# Fitting an antibody to the helix and strand of a TusA family protein

This site asks a binder to satisfy several kinds of chemistry at once. Nonpolar side chains lie beside glutamates and an arginine on a helical face, with a strand running nearby, so covering the greasy surface risks burying charges that then need partners. The target is a sulfurtransferase TusA family protein from Spirochaetales, and the binder is an antibody Fv. Every structure here is predicted, and every change in binding is computed from those structures rather than measured.

Target sequence: MKRIDTSGLSCPEPVIMTKKAVKGLDGGIEVVVDNVASRENVTRFLEATGFTVERIEEGKGWLLKASRS

Starting Fv: VH: QVQLVQSGAEVKKPGSSVKVSCKASGGTYSNPIIGWVRQAPGQGLEWVGSVLINYGVTNYARKFQGRVTITADKSSNIAYMELTSLRFEDTAVYYCARLEPSYSSSSGRRRGYMLDVWGQGTTVTVSS VL: QSALTQPPSASGSPGQSVTISCTGTYNDIGKYNFVSWYQQHAGKVPKLMIFEVSKRPSGVPDRFSGSKSGNTASLTVSGLQAEDEADYYCSSSLGGGIRVVFGGGTKLTVL

Folding the sequences together gives this model.
């Protein structure tokens, strides 16, 4: 399971980092986000790209677990 | 408040193409998803596809795969739907709608979408 | 053909209650709570009436209610009024791949 951490980054960097990470990816991905804007934008991007996203609270942020549907 | 304004009515011949526009205005949304729904005369609502405007990421209903192209211009917040190889059966009203995420607590960690804002519709008539 | 099955018509007299069904698969209806209902008067654009199975947007009267049992969602219109005469569509949508499906629609007639 590929995992990236976008903590400390602001719009648009979390989505850009996620887009780069999913390029050519056959499996799932986990994305750590630390703010609501990143959570919503990364989730929307992953869902539109064809992933099913599960949101898990982790400290003051979230882990976004994305799998292919 | 968000409004979706669509391009005007079109009359087209069989075998040609049509491109309908949908401008989103009045909102504060970064990264909106615009969906397209059509309705033939006397018929029900039919999903066509969607675009995530800021990234141009699209999804198409299986029925329209290969004939529809949905695009976006993020600088102007305009989505476009182009349907090619038009047939008489493509005569319909074509709506755009905004997909708003649903945050149901009973769904827990997953979300869905609802079509909360609709454009006025664009009538496309295919006739010889 | 619609992924969700609705009766083609329903009717009631003023003041009565009418229930419109929407049946789909476990994945479309039963598993998650992402059923919406749309009202469309003749010649008008659709309007969101119910989301998340049973929630009403602001401005939708509480005589419109929604529920779900198994793979069947229901819209109930109580205290039926003449202006409730319209077509009603159920819908199911999920975030994964932006999958949206509609029912075939139900024409509600107020007698």
């Amino acid at each position: 399971m590929k995992r990236i951490d976008t903590s400390g980054l602001s719009c648009p960097e979390p989505v850009i980092m996620t887009k780069k990470a999913v390029k050519g990816l056959d499996g799932g991905i986990e994305v750590v986000v630390d703010n609501v804007a990143s959570r919503e934008n990364v989730t929307r991007f992953l869902e539109a790209t064809g992933f099913t996203v599960e949101r898990i609270e982790e400290g003051k942020g979230w882990l976004l677990k994305a799998s292919r549907s | 408040q968000v409004q979706l304004v669509q391009s005007g009515a079109e009359v087209k011949k069989p075998g040609s193409s049509v491109k309908v526009s949908c401008k989103a205005s009045g909102g504060t949304y970064s990264n909106p998803i615009i969906g397209w729904v059509r309705q033939a005369p006397g018929q029900g609502l039919e999903w066509v596809g969607s675009v995530l405007i800021n990234y141009g990421v699209t999804n198409y209903a299986r029925k329209f795969q290969g004939r529809v192209t949905i695009t976006a211009d993020k600088s102007s917040n305009i989505a476009y739907m182009e349907l090619t190889s038009l047939r008489f059966e493509d005569t319909a009203v074509y709506y755009c709608a905004r997909l708003e995420p649903s945050y149901s607590s009973s769904s827990g960690r997953r979300r869905g979408y609802m079509l909360d804002v609709w454009g006025q519709g664009t009538t496309v008539t295919v006739s010889s | 053909q619609s992924a969700l099955t609705q009766p083609p018509s329903a009717s009631g007299s003023p003041g009565q209650s009418v229930t419109i069904s929407c049946t789909g698969t476990y994945n479309d209806i039963g598993k998650y709570n992402f059923v919406s209902w749309y009202q469309q008067h003749a010649g008008k654009v659709p309007k969101l009436m119910i989301f998340e199975v049973s929630k009403r947007p602001s401005g939708v009267p509480d005589r419109f209610s929604g529920s779900k049992s198994g793979n069947t969602a229901s819209l109930t219109v109580s205290g039926l009024q003449a202006e409730d005469e319209a077509d009603y569509y159920c819908s199911s949508s999920l975030g994964g791949g932006i999958r949206v499906v509609f029912g075939g629609g139900t024409k509600l007639t107020v007698l």

Numbering runs sequentially along each chain and follows no antibody scheme. Binder residues are marked heavy or light.

At the start, CDR-H2 lies over target Val15, Phe45 and Ala48. CDR-H3 follows the target strand from Thr52 to Ile56, while its heavy Arg111 forms salt bridges with target Glu40 and Glu47. CDR-L3 meets the end of the target helix at Glu47 and Ala48. Each candidate is built on the best design so far, the baseline, and compared with it.

## CDR-H3 along the strand and CDR-H2 on the helices

The first candidate changes heavy Arg110, which rests against target Thr52, to Phe. All told, the variant is predicted to bind about as well as the start, so the baseline stands. The ring extends across target Thr52, Val53 and Glu54, but heavy Tyr103 loses its hydrogen bond to target Glu40. The gain and the loss may simply cancel.

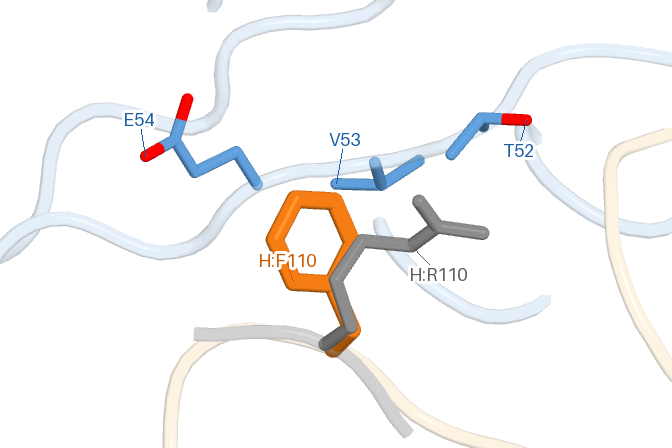
Heavy Arg110 to Phe beside target Thr52, Val53 and Glu54, with the old side chain gray, the new one orange and the target residues blue. The close-ups each come from a single predicted structure, whose polar contacts are dashed; the discussion ignores those that don't recur across predictions.

Next, heavy Arg110 to Phe comes with heavy Tyr55 to Trp and heavy Val57 to Ser. The tyrosine contacts target Val15 and Phe45, and the valine target Phe45 and Ala48. Against the baseline, these edits are predicted to leave a far poorer binder. The Fv cannot be placed reliably on the target, so there are no contacts to explain the loss or to implicate any one edit.

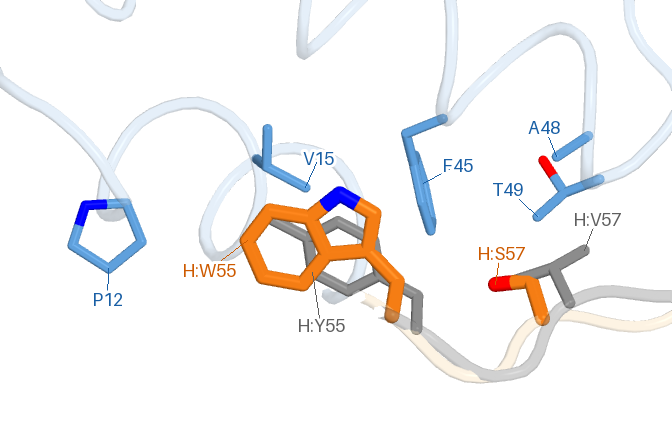
Heavy Tyr55 to Trp and Val57 to Ser, with target Pro12, Val15, Phe45, Ala48 and Thr49.

Another candidate combines heavy Val57 to Ser and heavy Arg110 to Phe with heavy Ser107 to Tyr, at a position with no persistent target contact. In the model, this set appears to boost binding, and all three edits enter the baseline. Heavy Ser57 keeps only target Ala48, heavy Phe110 again spreads along the strand, and heavy Tyr107 finds no lasting partner. Heavy Arg111 now lies against target Arg55 despite their like charges, and light Gly97 loses its backbone hydrogen bond to target Glu47. These contacts do not readily explain the gain, which may involve the shape of CDR-H3.

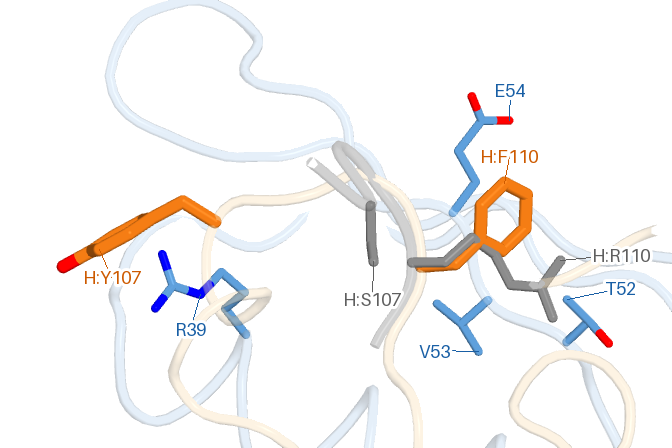
Heavy Arg110 to Phe and Ser107 to Tyr, with target Arg39, Thr52, Val53 and Glu54.

## The nonpolar patch and the loops around it

On that baseline come heavy Tyr55 to Ser, heavy Thr58 to Tyr and heavy Ser105 to Asn. The original tyrosine covers target Val15 and Phe45, the threonine grazes target Ala48, and the serine has no regular partner. Taken together, the variant is expected to bind much more weakly and is dropped. No dependable binding geometry emerges. Removing an aromatic ring from the nonpolar patch is a plausible cause, though the other edits could contribute.

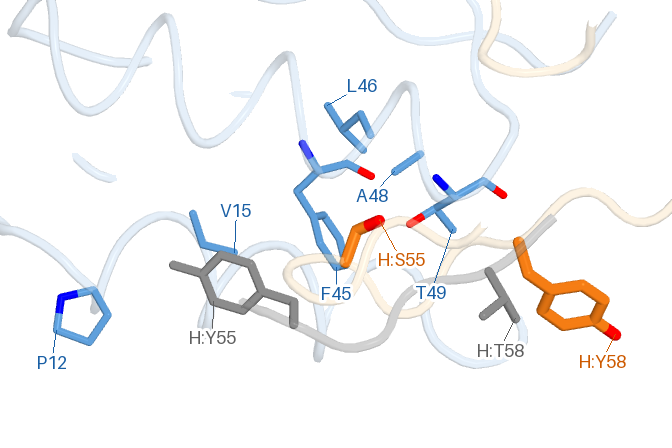
Heavy Tyr55 to Ser and Thr58 to Tyr, laid onto the earlier design's pose near target Pro12, Val15, Phe45 and Ala48.

The following candidate carries heavy Tyr55 to Trp, heavy Gly108 to Ser and heavy Arg109 to Gly. The tyrosine still sits on target Val15 and Phe45, and the glycine brushes target Arg55. The arginine lies against target Glu54, forms a salt bridge with it, and pairs its backbone with that of target Arg55. Relative to the baseline, the edits are predicted to give a better binder, and all are carried forward.

Heavy Trp55 now reaches target Pro12, Ile16 and Lys19 as well as Val15 and Phe45. Heavy Ser108 remains marginal, while heavy Gly109 gives up the salt bridge, keeps the backbone pairing and adds a further hydrogen bond from its backbone to target Arg55. The broad indole probably buries more nonpolar surface, and glycine may ease the approach to the strand, but neither effect is isolated. The baseline now contains every edit of the second candidate, so their effect evidently depends on the surrounding sequence.

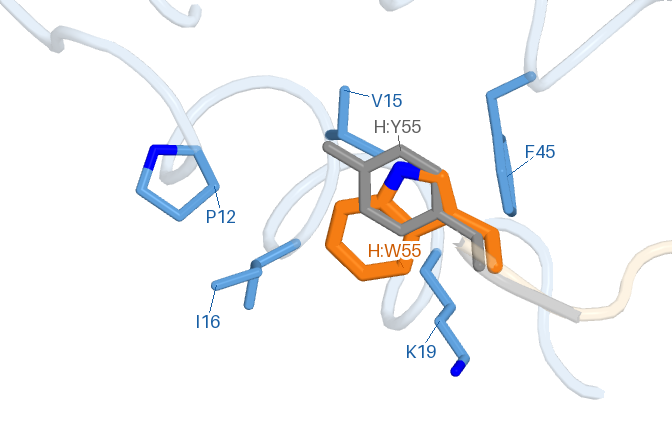
Heavy Tyr55 to Trp among target Pro12, Val15, Ile16, Lys19 and Phe45.

## The helix face from target Glu40 to Ala48

Heavy Ser57 to Tyr, heavy Ser108 to Leu and light Ile98 to Glu are tried together. The first serine contacts target Ala48, the second skims target Arg55, and the isoleucine leans on target Glu47 and Ala48. By the calculation, the combination appears to compromise binding severely, and the baseline is unchanged. The complex is too uncertain to read, but a carboxylate beside target Glu47 could be repelled, and the tyrosine could crowd the helix.

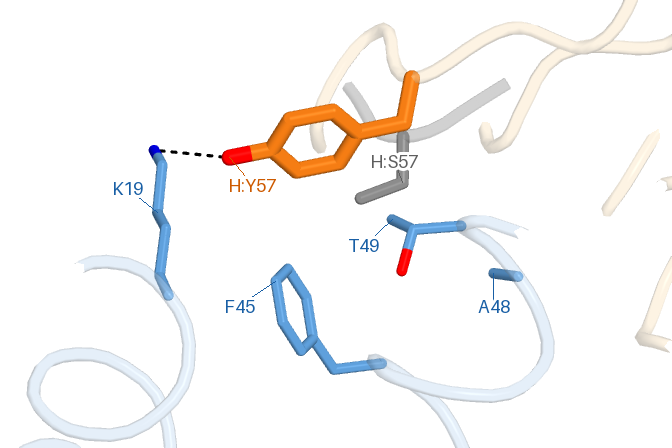
Heavy Ser57 to Tyr, with target Lys19, Phe45, Ala48 and Thr49.

The next set is heavy Leu52 to Met, heavy Thr58 to Trp and heavy Arg111 to His. The leucine nestles among target Arg44, Phe45 and Ala48, which the threonine only just reaches at Ala48. The arginine bridges target Glu40 and Glu47 and touches Thr43, close to the positive charges of target Arg44 and Arg55. Overall, this variant is predicted to bind far more weakly and is set aside. It has no trustworthy docked arrangement. Histidine is shorter than arginine and mostly neutral, so it would be unlikely to keep the salt bridges, although it is only one of the suspects.

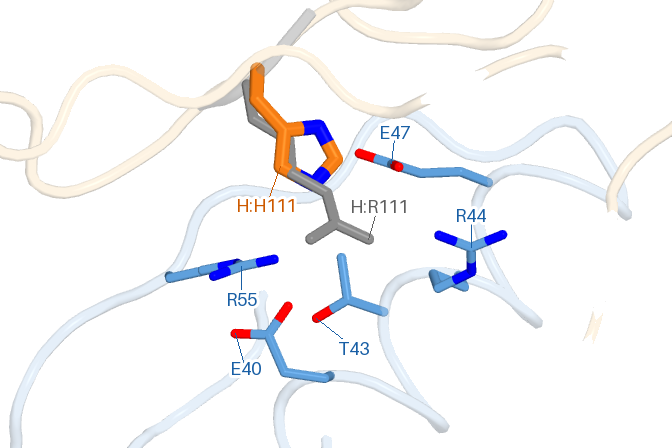
Heavy Arg111 to His, with target Glu40, Thr43, Arg44, Glu47 and Arg55.

Heavy Leu52 to Phe then accompanies heavy Asn59 to Gln and light Gly95 to Ala. The leucine has the same helix contacts, whereas the asparagine now only grazes target Ala48 and Gly50, and the glycine target Thr52. Against the baseline, the computed result is a much poorer binder, which is not kept. The model settles on no clear complex. Suspicion falls on replacing the leucine, the most engaged of these residues, but the candidate cannot establish that.

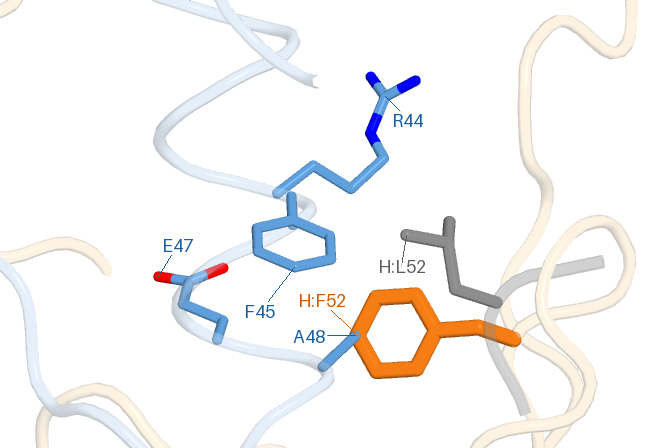
Heavy Leu52 to Phe, with target Arg44, Phe45, Glu47 and Ala48.

Another candidate joins heavy Asn31 to Leu, heavy Tyr113 to Leu and light Gly95 to Tyr. The asparagine and glycine make glancing contact with target Arg44 and Thr52 respectively, while heavy Tyr113 lies against target Glu47 and hydrogen bonds to it. In the prediction, these edits appear to weaken binding greatly, and they are discarded. New contacts cannot be assigned with confidence. Leucine has no hydroxyl, so leaving the glutamate short of a partner is one possible cost.

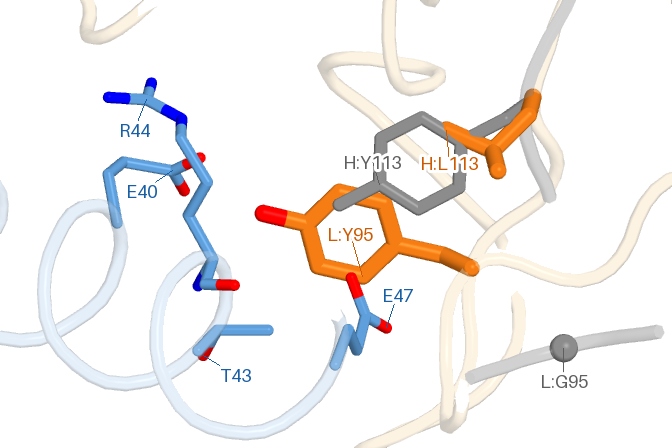
Light Gly95 to Tyr and heavy Tyr113 to Leu, laid onto the earlier design's pose near target Glu40, Thr43, Arg44 and Glu47.

Heavy Leu52 to His, made alone, alters just the side chain facing target Arg44, Phe45 and Ala48. All told, the variant is modelled as binding far more weakly, so leucine stays. There is no reliable structure to inspect, but a flat, polar imidazole probably suits this largely nonpolar niche badly.

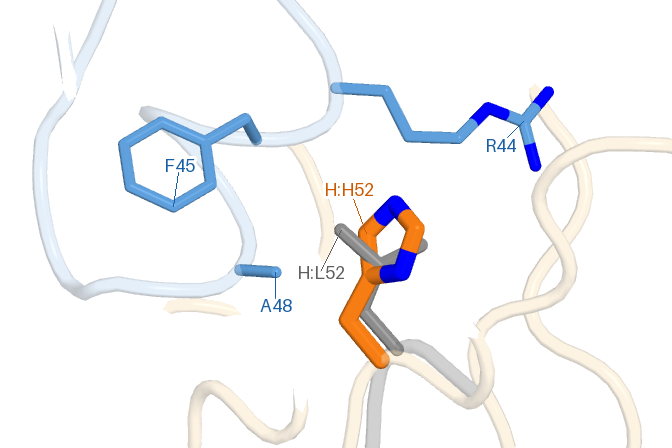
Heavy Leu52 to His beside target Arg44, Phe45 and Ala48.

Heavy Leu52 to Thr puts a smaller residue against the same target side chains. Compared with the baseline, this edit is predicted to leave a far poorer binder, and it is dropped. Again the placement is uncertain. Threonine is short, branched near the backbone and partly polar, so it likely cannot fill the space. Together, these single edits suggest that both the shape and the nonpolar character of leucine matter.

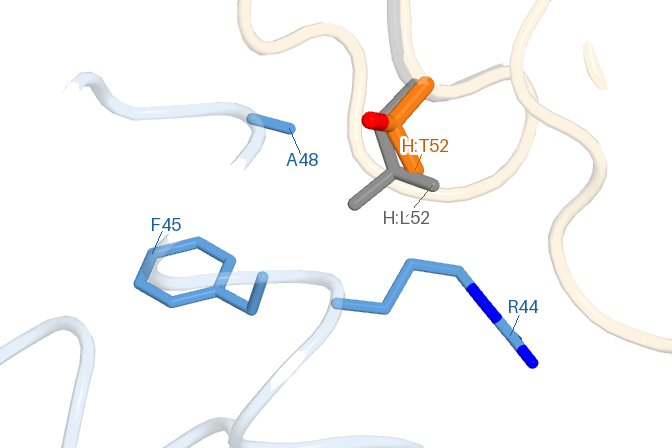
Heavy Leu52 to Thr, laid onto the earlier design's pose beside target Arg44, Phe45 and Ala48.

## CDR-L3 and CDR-H2 around the end of the helix

Light Gly97 to Asp changes a residue whose backbone, in the current baseline, hydrogen bonds to the backbone of target Phe51. As modelled, the edit appears to compromise binding badly, and glycine is retained. No well-defined complex results. The turn may need glycine's conformational freedom, or the new carboxylate may come too near target Glu47.

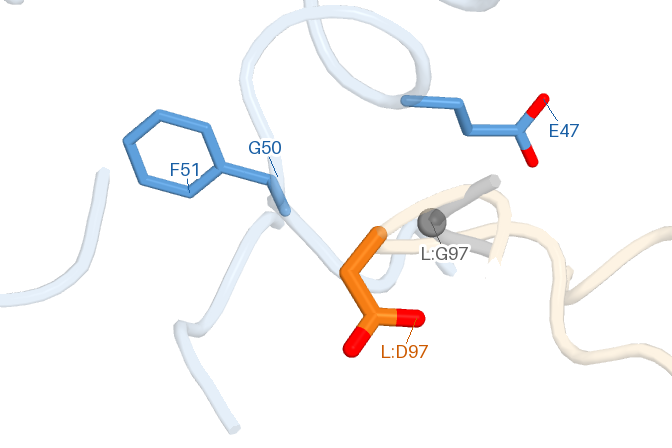
Light Gly97 to Asp, laid onto the earlier design's pose near target Glu47, Gly50 and Phe51.

Heavy Asn54 to Leu alters a CDR-H2 residue with no sustained contact to the target. On balance, the variant is predicted to bind more strongly, and it becomes the baseline. The leucine makes no sustained contact either, and neighbouring heavy Trp55 loses its touch on target Lys19. The contacts do not account for the gain, though an effect on loop conformation is conceivable.

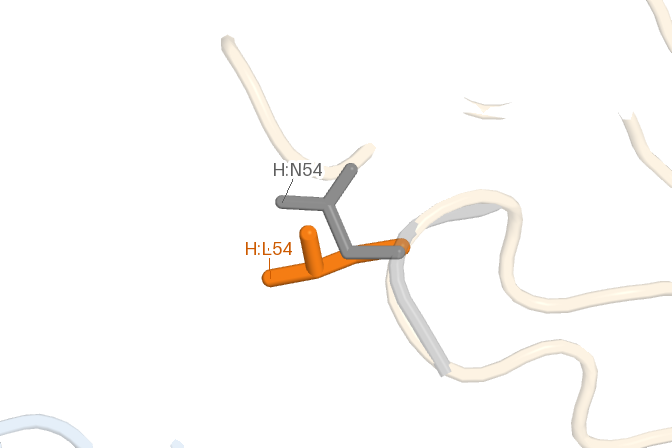
Heavy Asn54 to Leu, with no target residue close enough to be drawn.

Heavy Leu52 to Phe is now combined with heavy Ser57 to Gln and heavy Gly109 to Ser. The leucine sits on target Arg44, Phe45 and Ala48, the serine meets target Ala48, and the glycine hydrogen bonds through its backbone to target Arg55. Against the baseline, the edits are expected to give a much poorer binder, and none is kept.

Heavy Phe52 retains the leucine's partners, and heavy Gln57 extends to target Phe45 and Thr49. Heavy Ser109 touches target Glu54 and keeps the backbone pairing with target Arg55, but loses the additional hydrogen bond. Elsewhere, heavy Tyr107 loses a contact it had acquired with target Arg39, and heavy Arg111 no longer rests on target Arg55. Extra bulk in CDR-H2 may shift the Fv, or the serine may disturb CDR-H3. Touching new residues is no guarantee of a better fit.

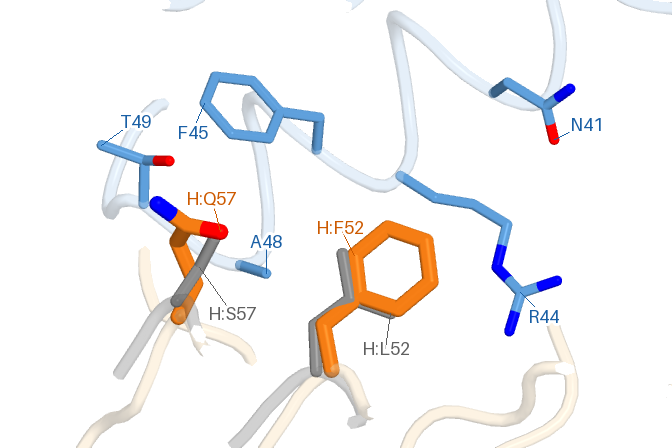
Heavy Leu52 to Phe and Ser57 to Gln, with target Asn41, Arg44, Phe45, Ala48 and Thr49.

Light Ile98 to Ala trims the side chain that lies against target Glu47 and Ala48. In the model, this edit appears to boost binding, and it is kept. The alanine gives up that packing, and its backbone hydrogen bonds to the backbone of target Glu47. A smaller side chain probably lets CDR-L3 approach the end of the helix, where carbonyl groups are often free to accept a hydrogen bond.

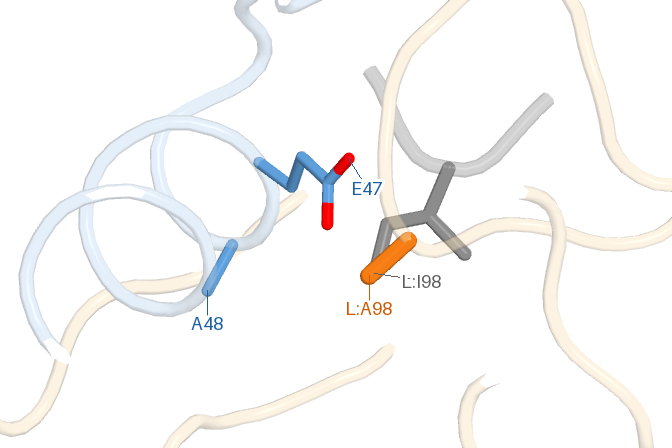
Light Ile98 to Ala beside target Glu47 and Ala48.

## The interface as a whole

That candidate is the best design overall, with a confidently modelled interface and far better predicted binding than the start. Its heavy chain carries Asn54 to Leu, Tyr55 to Trp, Val57 to Ser, Ser107 to Tyr, Gly108 to Ser, Arg109 to Gly and Arg110 to Phe, and its light chain carries Ile98 to Ala.

Final Fv: VH: QVQLVQSGAEVKKPGSSVKVSCKASGGTYSNPIIGWVRQAPGQGLEWVGSVLILWGSTNYARKFQGRVTITADKSSNIAYMELTSLRFEDTAVYYCARLEPSYSSSYSGFRGYMLDVWGQGTTVTVSS VL: QSALTQPPSASGSPGQSVTISCTGTYNDIGKYNFVSWYQQHAGKVPKLMIFEVSKRPSGVPDRFSGSKSGNTASLTVSGLQAEDEADYYCSSSLGGGARVVFGGGTKLTVL

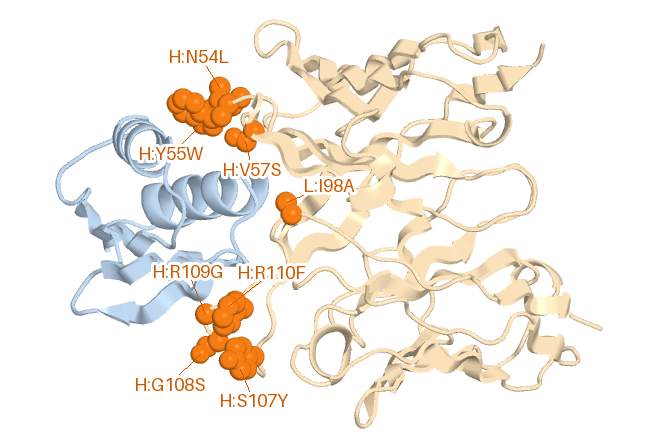
The whole final complex, with the target pale blue, the binder pale orange and the side chains that differ from the start as orange spheres.

Over the helices, the predictions favor leucine at heavy 52 against target Arg44, Phe45 and Ala48, a large aromatic at heavy 55 across target Pro12, Val15, Ile16 and Phe45, and a small residue at heavy 57. They also favor leucine at heavy 54, for reasons that remain unclear. Target Glu40 and Glu47 are served by the positive charge of heavy Arg111 and by hydrogen bonds from heavy Tyr103 and Tyr113. Along the strand, the favored design uses the backbone of heavy Gly109 and the ring of heavy Phe110, although that ring alone is about neutral. At the helix end, the predictions prefer the small light Gly97 and Ala98.

The clearest things to avoid, from single edits, are histidine or threonine at heavy 52 and aspartate at light 97. With less certainty, because the edits come in groups, the predictions also disfavor extra bulk at heavy 52 or 57, loss of the ring at heavy 55, an acid at light 98, and removal of the arginine or tyrosine that partners target Glu47.